Researcher: How does an antibody grip a surface where nonpolar side chains lie among both positive and negative charges? That is the problem at this largely helical site on a Tram-like protein from an unclassified Campylobacter.

The target sequence is: MNTLNKGINMLNFTNMNYIDLKAFTKKKTIFCALNSNAFCMSYEGKNRFLQKDGLALLSLQEELYKTFNLKQKLRYFFIKNALCSKAKTILEEKGFICSYVI

The starting antibody Fv is: VH: QVQLVQSGAEVKKPGSSVKVSCKASGYSYTSYYTHWVRQAPGQGLEWMGVIFPYDGSTDYNQRFKGRVTITADESTSTAYMELSSLRSEDTAVYYCARSTIVSWYFDYWGQGTLVTVSS VL: DIVMTQTPLSLSVTPGQPASISCRSSRSTDDDWYLRAVHWYLQKPGQSPQLLIYKVPYREIGVPDRFSGSGSGTDFTLKISRVEAEDVGVYYCSQDDDTSSTFGQGTKLEIK

The predicted pose of the binder on its target:
Amino acid sequence: MNTLNKGINMLNFTNMNYIDLKAFTKKKTIFCALNSNAFCMSYEGKNRFLQKDGLALLSLQEELYKTFNLKQKLRYFFIKNALCSKAKTILEEKGFICSYVI
Amino acid sequence: QVQLVQSGAEVKKPGSSVKVSCKASGYSYTSYYTHWVRQAPGQGLEWMGVIFPYDGSTDYNQRFKGRVTITADESTSTAYMELSSLRSEDTAVYYCARSTIVSWYFDYWGQGTLVTVSS
Amino acid sequence: DIVMTQTPLSLSVTPGQPASISCRSSRSTDDDWYLRAVHWYLQKPGQSPQLLIYKVPYREIGVPDRFSGSGSGTDFTLKISRVEAEDVGVYYCSQDDDTSSTFGQGTKLEIK
Repeated sequence: MNTLNKGINMLNFTNMNYIDLKAFTKKKTIFCALNSNAFCMSYEGKNRFLQKDGLALLSLQEELYKTFNLKQKLRYFFIKNALCSKAKTILEEKGFICSYVI
Repeated sequence: QVQLVQSGAEVKKPGSSVKVSCKASGYSYTSYYTHWVRQAPGQGLEWMGVIFPYDGSTDYNQRFKGRVTITADESTSTAYMELSSLRSEDTAVYYCARSTIVSWYFDYWGQGTLVTVSS
Repeated sequence: DIVMTQTPLSLSVTPGQPASISCRSSRSTDDDWYLRAVHWYLQKPGQSPQLLIYKVPYREIGVPDRFSGSGSGTDFTLKISRVEAEDVGVYYCSQDDDTSSTFGQGTKLEIK
């Protein structure tokens, strides 16, 4: 949650609605918020974010879009730890903007 | 268009093996799980197992313990299910189906492959 | 191991009338460390199964709104508000966990 809020504040996003992910994943280190323009996710974990984590994140984002009929074109991924280059590549290929947050 | 296209019907003798293929198209193959589900004549659906083509990891229904092997060829987007030591009770239609990584509901199914085991 | 028990095992419905199919899981979706969800499928005669409801109560894209899923814990219900001729076939519930998926026995729906 802290990384998500830091990323949101860094980009000056307002009127964010937070999504409770308990019905969608058991992953405790992933958080999500959106407004009318942007869809934001974050990773709070200590482990390096690997390519297979990126594939799972994309799967989760697609399910949320399907379930809630989401339309946001701007998609952000906030992370404080090292993001594996292959994970960054697959996320960016699918339109995520990956941002490091201290 | 998401499609799963399976190999044709097979007639096999007891004690032999069968290998059914499932070619996927219209989606990023390594981003989804591929499952196998069978249906004996007049019977319900029975989940057999799953493969994640990204890393080749599998999980199997323990009822088939040691008789089923699921593999995938990422370069051809094709999954395979091999069932060994066939018995007449293995006569069934075998389906492949896909699921997302985070949720195992089957949104697309193959057309099915009839495997008949008889002497 | 999860056991999914459907009732009834068959039903015969006059067109335009409602239908209701129950599915009971031997394990609650609310009391496990692992995410567990219930899904519904229709297999029309001679066809592959098709997804109707995923992670009850969510309806798959393109499925008519006369189909609805409800329930929680161990007890789940699929309802068809007005049965049509195209709805004939066998309905299956299923439940997934981290390493497996399990189907109910099926419910055959026929038109009177």

Modeller: All the structures and binding effects here come from computation rather than measurement. Numbering is sequential along each chain, not by an antibody convention.

Researcher: What does aspartate in place of light-chain Trp33 do?

Modeller: Predicted affinity increases greatly, and this becomes the working design. Either residue at this framework position only grazes target Lys26, so direct contacts don't explain the gain. Elsewhere, heavy-chain Val102 gains a backbone hydrogen bond to target Ser59, while light-chain Tyr34 and Asp98 lose their hold on Lys26.

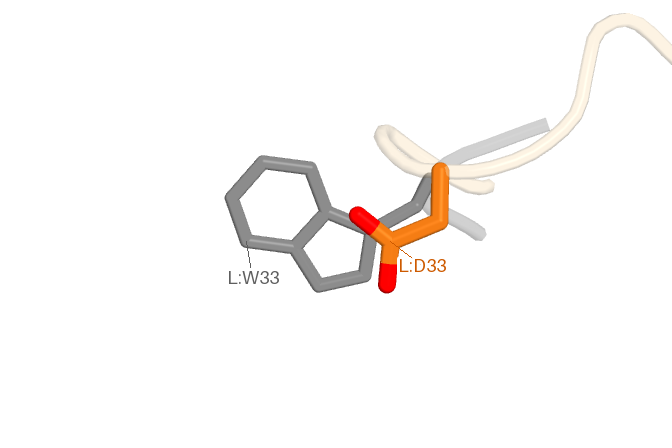
Aspartate replaces light-chain Trp33, with the old side chain gray and the new orange; target residues, blue in close-ups, are too distant to appear. Dashes in these pictures mark polar contacts in a single prediction; the text counts only contacts that most of the models share.

Researcher: And glutamate in place of light-chain Lys55?

Modeller: That scores far below the working design. This framework lysine forms a salt bridge with target Glu63 and a hydrogen bond to the backbone of target Ala23. The variant cannot be placed reliably, but reversing the charge would plausibly turn attraction into repulsion.

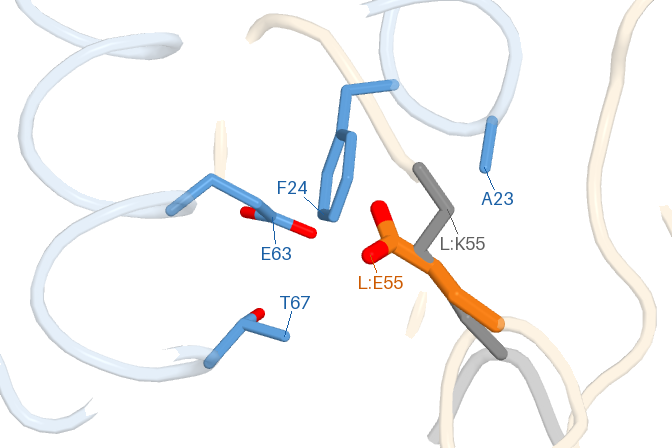
Glutamate replaces light-chain Lys55, with target Ala23, Phe24, Glu63 and Thr67.

Researcher: What about threonine in place of both heavy-chain Ser28 and Val102?

Modeller: The pair is predicted to be harmful. In CDR-H1, Thr28 gains a hydrogen bond to target Lys94. In CDR-H3, Thr102 bonds to target Glu63 but gives up valine's backbone bond to Ser59 and its packing against Ser59 and Leu60. The new polar contacts may not repay those losses.

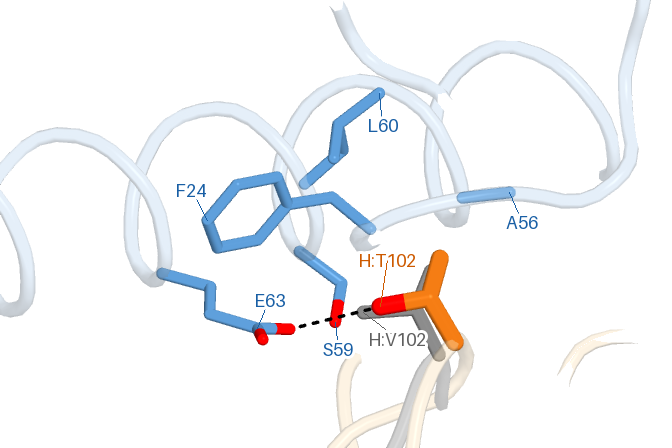
Threonine replaces heavy-chain Val102, near target Ser59, Leu60 and Glu63.

Researcher: Tryptophan in place of heavy-chain Tyr54?

Modeller: This substitution is predicted to be helpful and is carried forward. The CDR-H2 residue still lies against target Gln51, Lys52 and Leu55, though its hydrogen bond to Gln51 disappears. The broader ring probably covers that patch better.

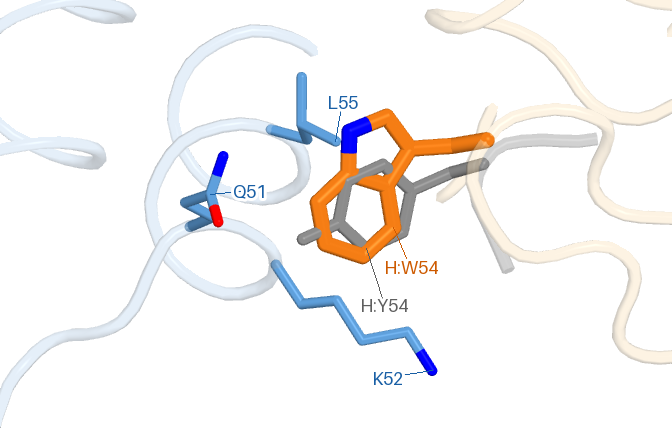
Tryptophan replaces heavy-chain Tyr54, beside target Gln51, Lys52 and Leu55.

Researcher: Valine in place of heavy-chain Phe52, with aspartate in place of light-chain Glu60?

Modeller: Predicted affinity decreases. The smaller valine loses phenylalanine's contact with target Lys52, and nearby heavy-chain Asp55 loses its salt bridge to that lysine. Light-chain Asp60 keeps the bridge to target Lys66, so suspicion falls on valine, although neither substitution is isolated.

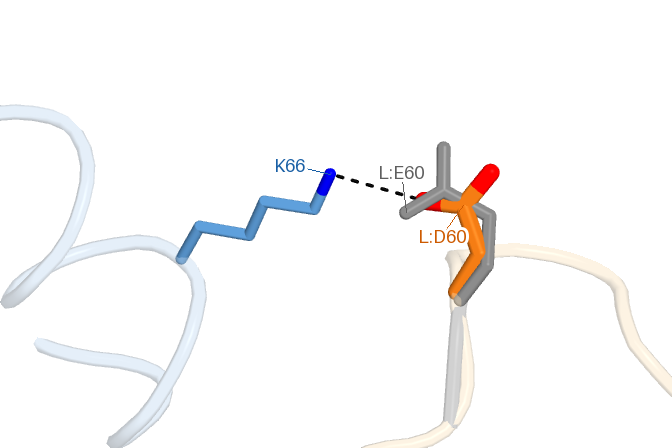
Aspartate replaces light-chain Glu60, beside target Lys66.

Researcher: Tyrosine back in place of heavy-chain Trp54, with isoleucine in place of heavy-chain Val102?

Modeller: This scores below the working design. Tyrosine meets the same target residues with a smaller ring. Isoleucine reaches target Glu63 but loses contact with Ala56 and the backbone bond to Ser59. Undoing the earlier tryptophan gain could account for the decline.

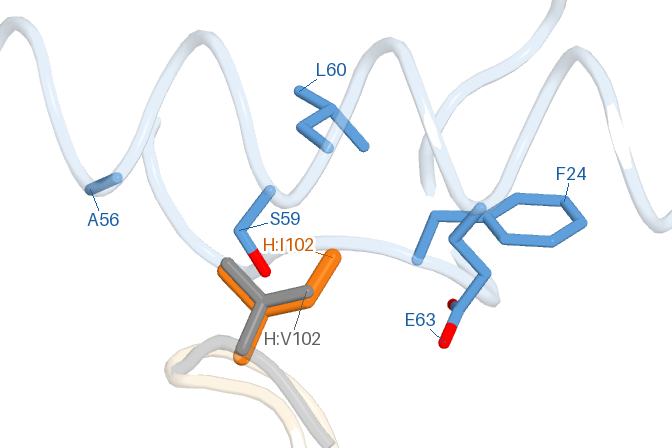
Isoleucine replaces heavy-chain Val102, near target Ala56, Ser59, Leu60 and Glu63.

Researcher: How about tryptophan in place of heavy-chain Ile101 and glutamate in place of light-chain Tyr54?

Modeller: Together they are predicted to be severely damaging. Ile101 fits against target Leu55, Ala56 and Ser59, while Tyr54, in CDR-L2, rests on target Lys66 and hydrogen-bonds to Thr67. No dependable binding arrangement emerges, so crowding by tryptophan and loss of the tyrosine's contacts are only possible explanations.

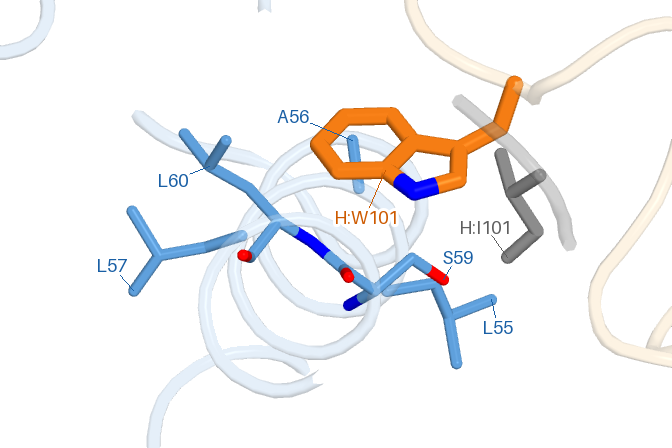
Tryptophan replaces heavy-chain Ile101, with target Leu55, Ala56, Ser59 and Leu60.

Researcher: Glutamate in place of heavy-chain Ser31?

Modeller: It is predicted to be harmless, but brings no clear gain and isn't kept. Serine only brushes target Leu55, whereas glutamate forms a salt bridge with target Lys94. Heavy-chain Ile101 meanwhile loses its packing against target Ser59, perhaps offsetting the bridge.

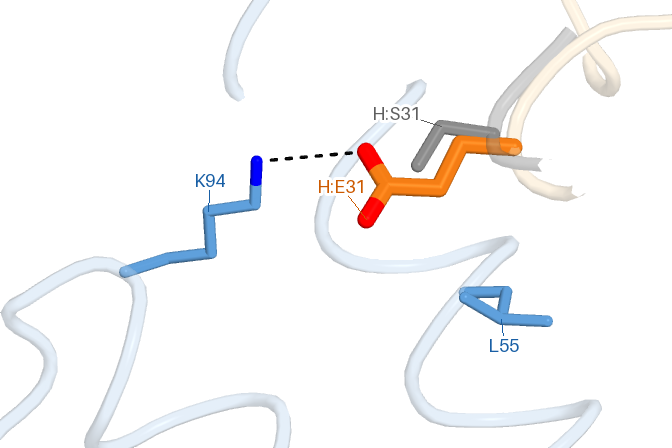
Glutamate replaces heavy-chain Ser31, near target Leu55 and Lys94.

Researcher: Asparagine in place of heavy-chain Tyr105, and glutamate in place of light-chain Asp32?

Modeller: That design scores below the working one. The short asparagine hardly reaches target Glu63, losing tyrosine's hydrogen bond to it. Glu32, in CDR-L1, gains only a glancing contact with target Lys26, probably too little to compensate.

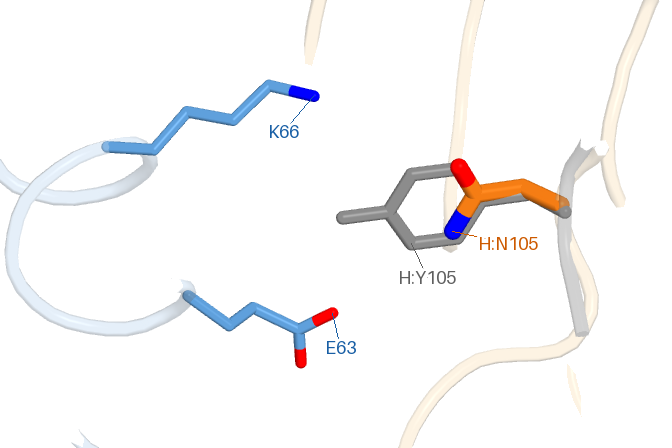
Asparagine replaces heavy-chain Tyr105, near target Glu63 and Lys66.

Researcher: Tyrosine in place of heavy-chain Phe52, and phenylalanine in place of light-chain Tyr54?

Modeller: Predicted affinity decreases sharply, and the complex's geometry is uncertain. One substitution adds a hydroxyl to the ring that rested on target Lys52; the other removes the hydroxyl available to bond with target Thr67. Either or both could be responsible.

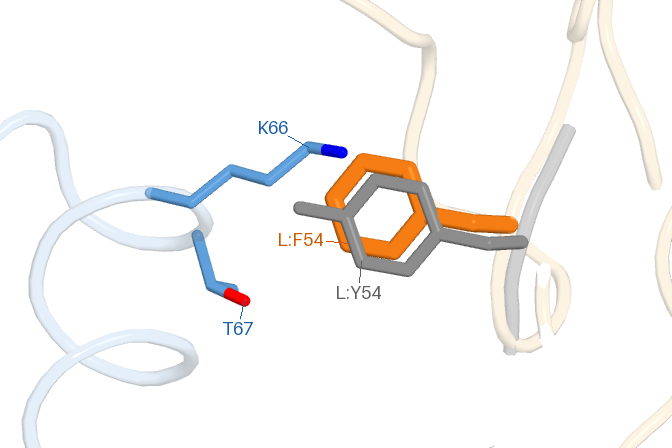
Phenylalanine replaces light-chain Tyr54, with target Lys66 and Thr67.

Researcher: What of glutamate in place of heavy-chain Ser31 together with leucine in place of heavy-chain Thr100?

Modeller: The combination is predicted to be advantageous, and both join the working design. Glu31 again pairs with target Lys94. Where threonine skimmed the surface, Leu100 lies against target Glu62 and Glu63, presumably along their nonpolar stems. Heavy-chain Tyr32 and Tyr105 also gain packing against those glutamates. Since Glu31 alone makes little difference, leucine appears decisive, by itself or in partnership.

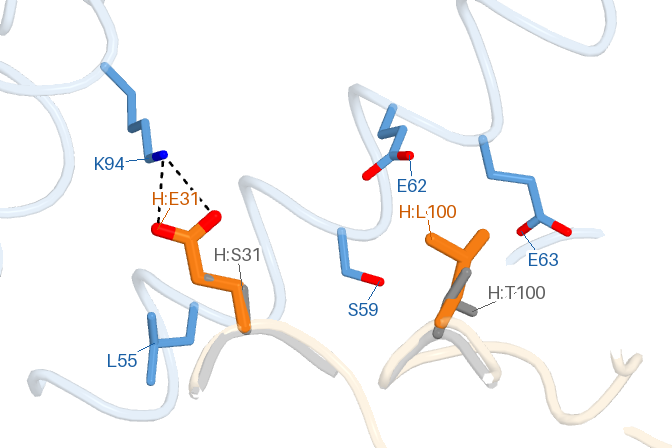
Leucine replaces heavy-chain Thr100 and glutamate replaces heavy-chain Ser31, near target Glu62, Glu63 and Lys94.

Researcher: Phenylalanine in place of heavy-chain Tyr105?

Modeller: This is predicted to be tolerated, scoring about level, so tyrosine stays. The hydrogen bond to target Glu63 goes, but the ring still contacts that residue and now meets target Lys66. The ring seems to matter more than its hydroxyl.

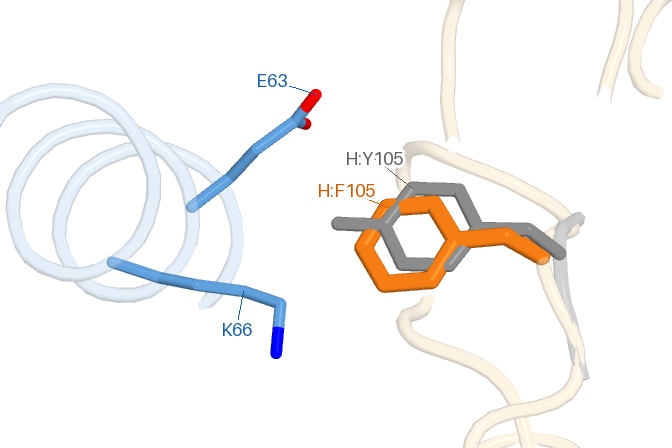
Phenylalanine replaces heavy-chain Tyr105, beside target Glu63 and Lys66.

Researcher: Histidine in place of heavy-chain Tyr32, with glutamate in place of heavy-chain Tyr105?

Modeller: These are predicted to be very harmful. Histidine keeps the hydrogen bond to target Glu62 but not the packing. Glu105 puts a negative charge beside target Glu63, where repulsion is likely.

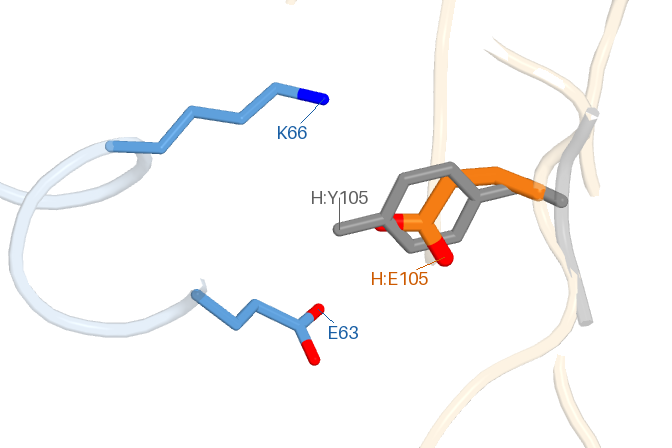
Glutamate replaces heavy-chain Tyr105, near target Glu63 and Lys66.

Researcher: Isoleucine in place of heavy-chain Val102, by itself?

Modeller: Predicted affinity is essentially unchanged, and valine stays. Isoleucine retains the backbone bond to target Ser59 and adds contact with Leu60 and Glu63, while heavy-chain Ile101 loses packing against Ser59. This suggests that the earlier isoleucine design suffers mainly from losing heavy-chain Trp54, though the background differs.

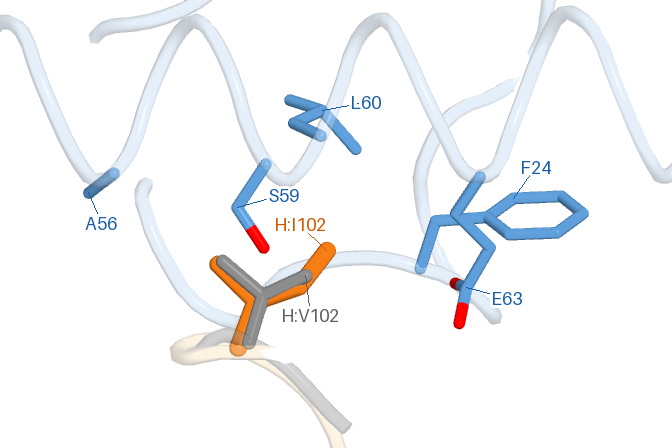
Isoleucine replaces heavy-chain Val102, among target Ala56, Ser59, Leu60 and Glu63.

Researcher: And glutamate in place of heavy-chain Tyr105, alone?

Modeller: It scores below the working design. Like charges again meet at target Glu63, replacing tyrosine's bond and packing, and light-chain Lys55 loses its salt bridge there. The drop is smaller than with heavy-chain His32 included, implying that histidine adds its own cost in that pair.

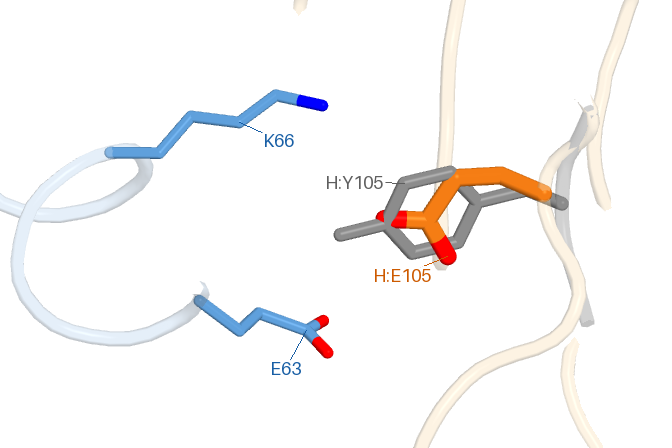
Glutamate replaces heavy-chain Tyr105, beside target Glu63 and Lys66.

Researcher: Which design is best overall?

Modeller: The one carrying light-chain Asp33 with heavy-chain Glu31, Trp54 and Leu100. It scores far above the start, with a confidently predicted interface.

Its sequence is: VH: QVQLVQSGAEVKKPGSSVKVSCKASGYSYTEYYTHWVRQAPGQGLEWMGVIFPWDGSTDYNQRFKGRVTITADESTSTAYMELSSLRSEDTAVYYCARSLIVSWYFDYWGQGTLVTVSS VL: DIVMTQTPLSLSVTPGQPASISCRSSRSTDDDDYLRAVHWYLQKPGQSPQLLIYKVPYREIGVPDRFSGSGSGTDFTLKISRVEAEDVGVYYCSQDDDTSSTFGQGTKLEIK

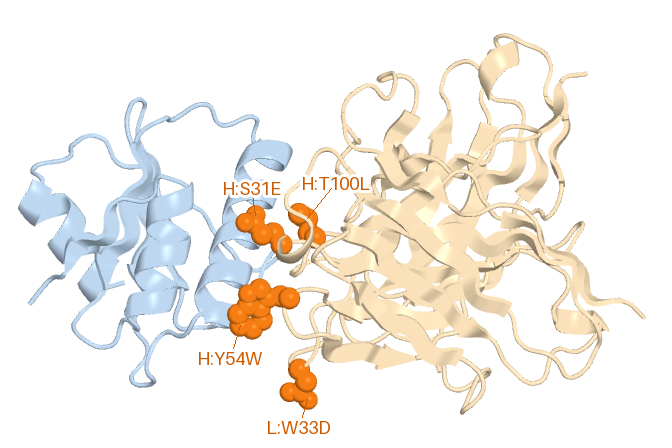
The final complex has the target pale blue, the binder pale orange and the substituted side chains as orange spheres.

Researcher: So what does this target want from a binder?

Modeller: The predictions favor aliphatic side chains at heavy-chain 100 to 102, along the target helix from Leu55 to Glu63, with backbone bonds to Ser59. Around them they favor heavy-chain aromatics: tyrosine at 32, tryptophan at 54, tyrosine or phenylalanine at 105, and probably phenylalanine at 52. On the light chain they prefer aspartate to tryptophan at 33, for unclear reasons, and probably tyrosine at 54.

Complementary charges complete the modelled interface: light-chain Lys55 and Glu60 face target Glu63 and Lys66, while heavy-chain Asp55 and Glu31 face target Lys52 and Lys94. The predictions argue against placing acids near target Glu63, and against expecting an extra hydrogen bond or salt bridge to help when packing is lost.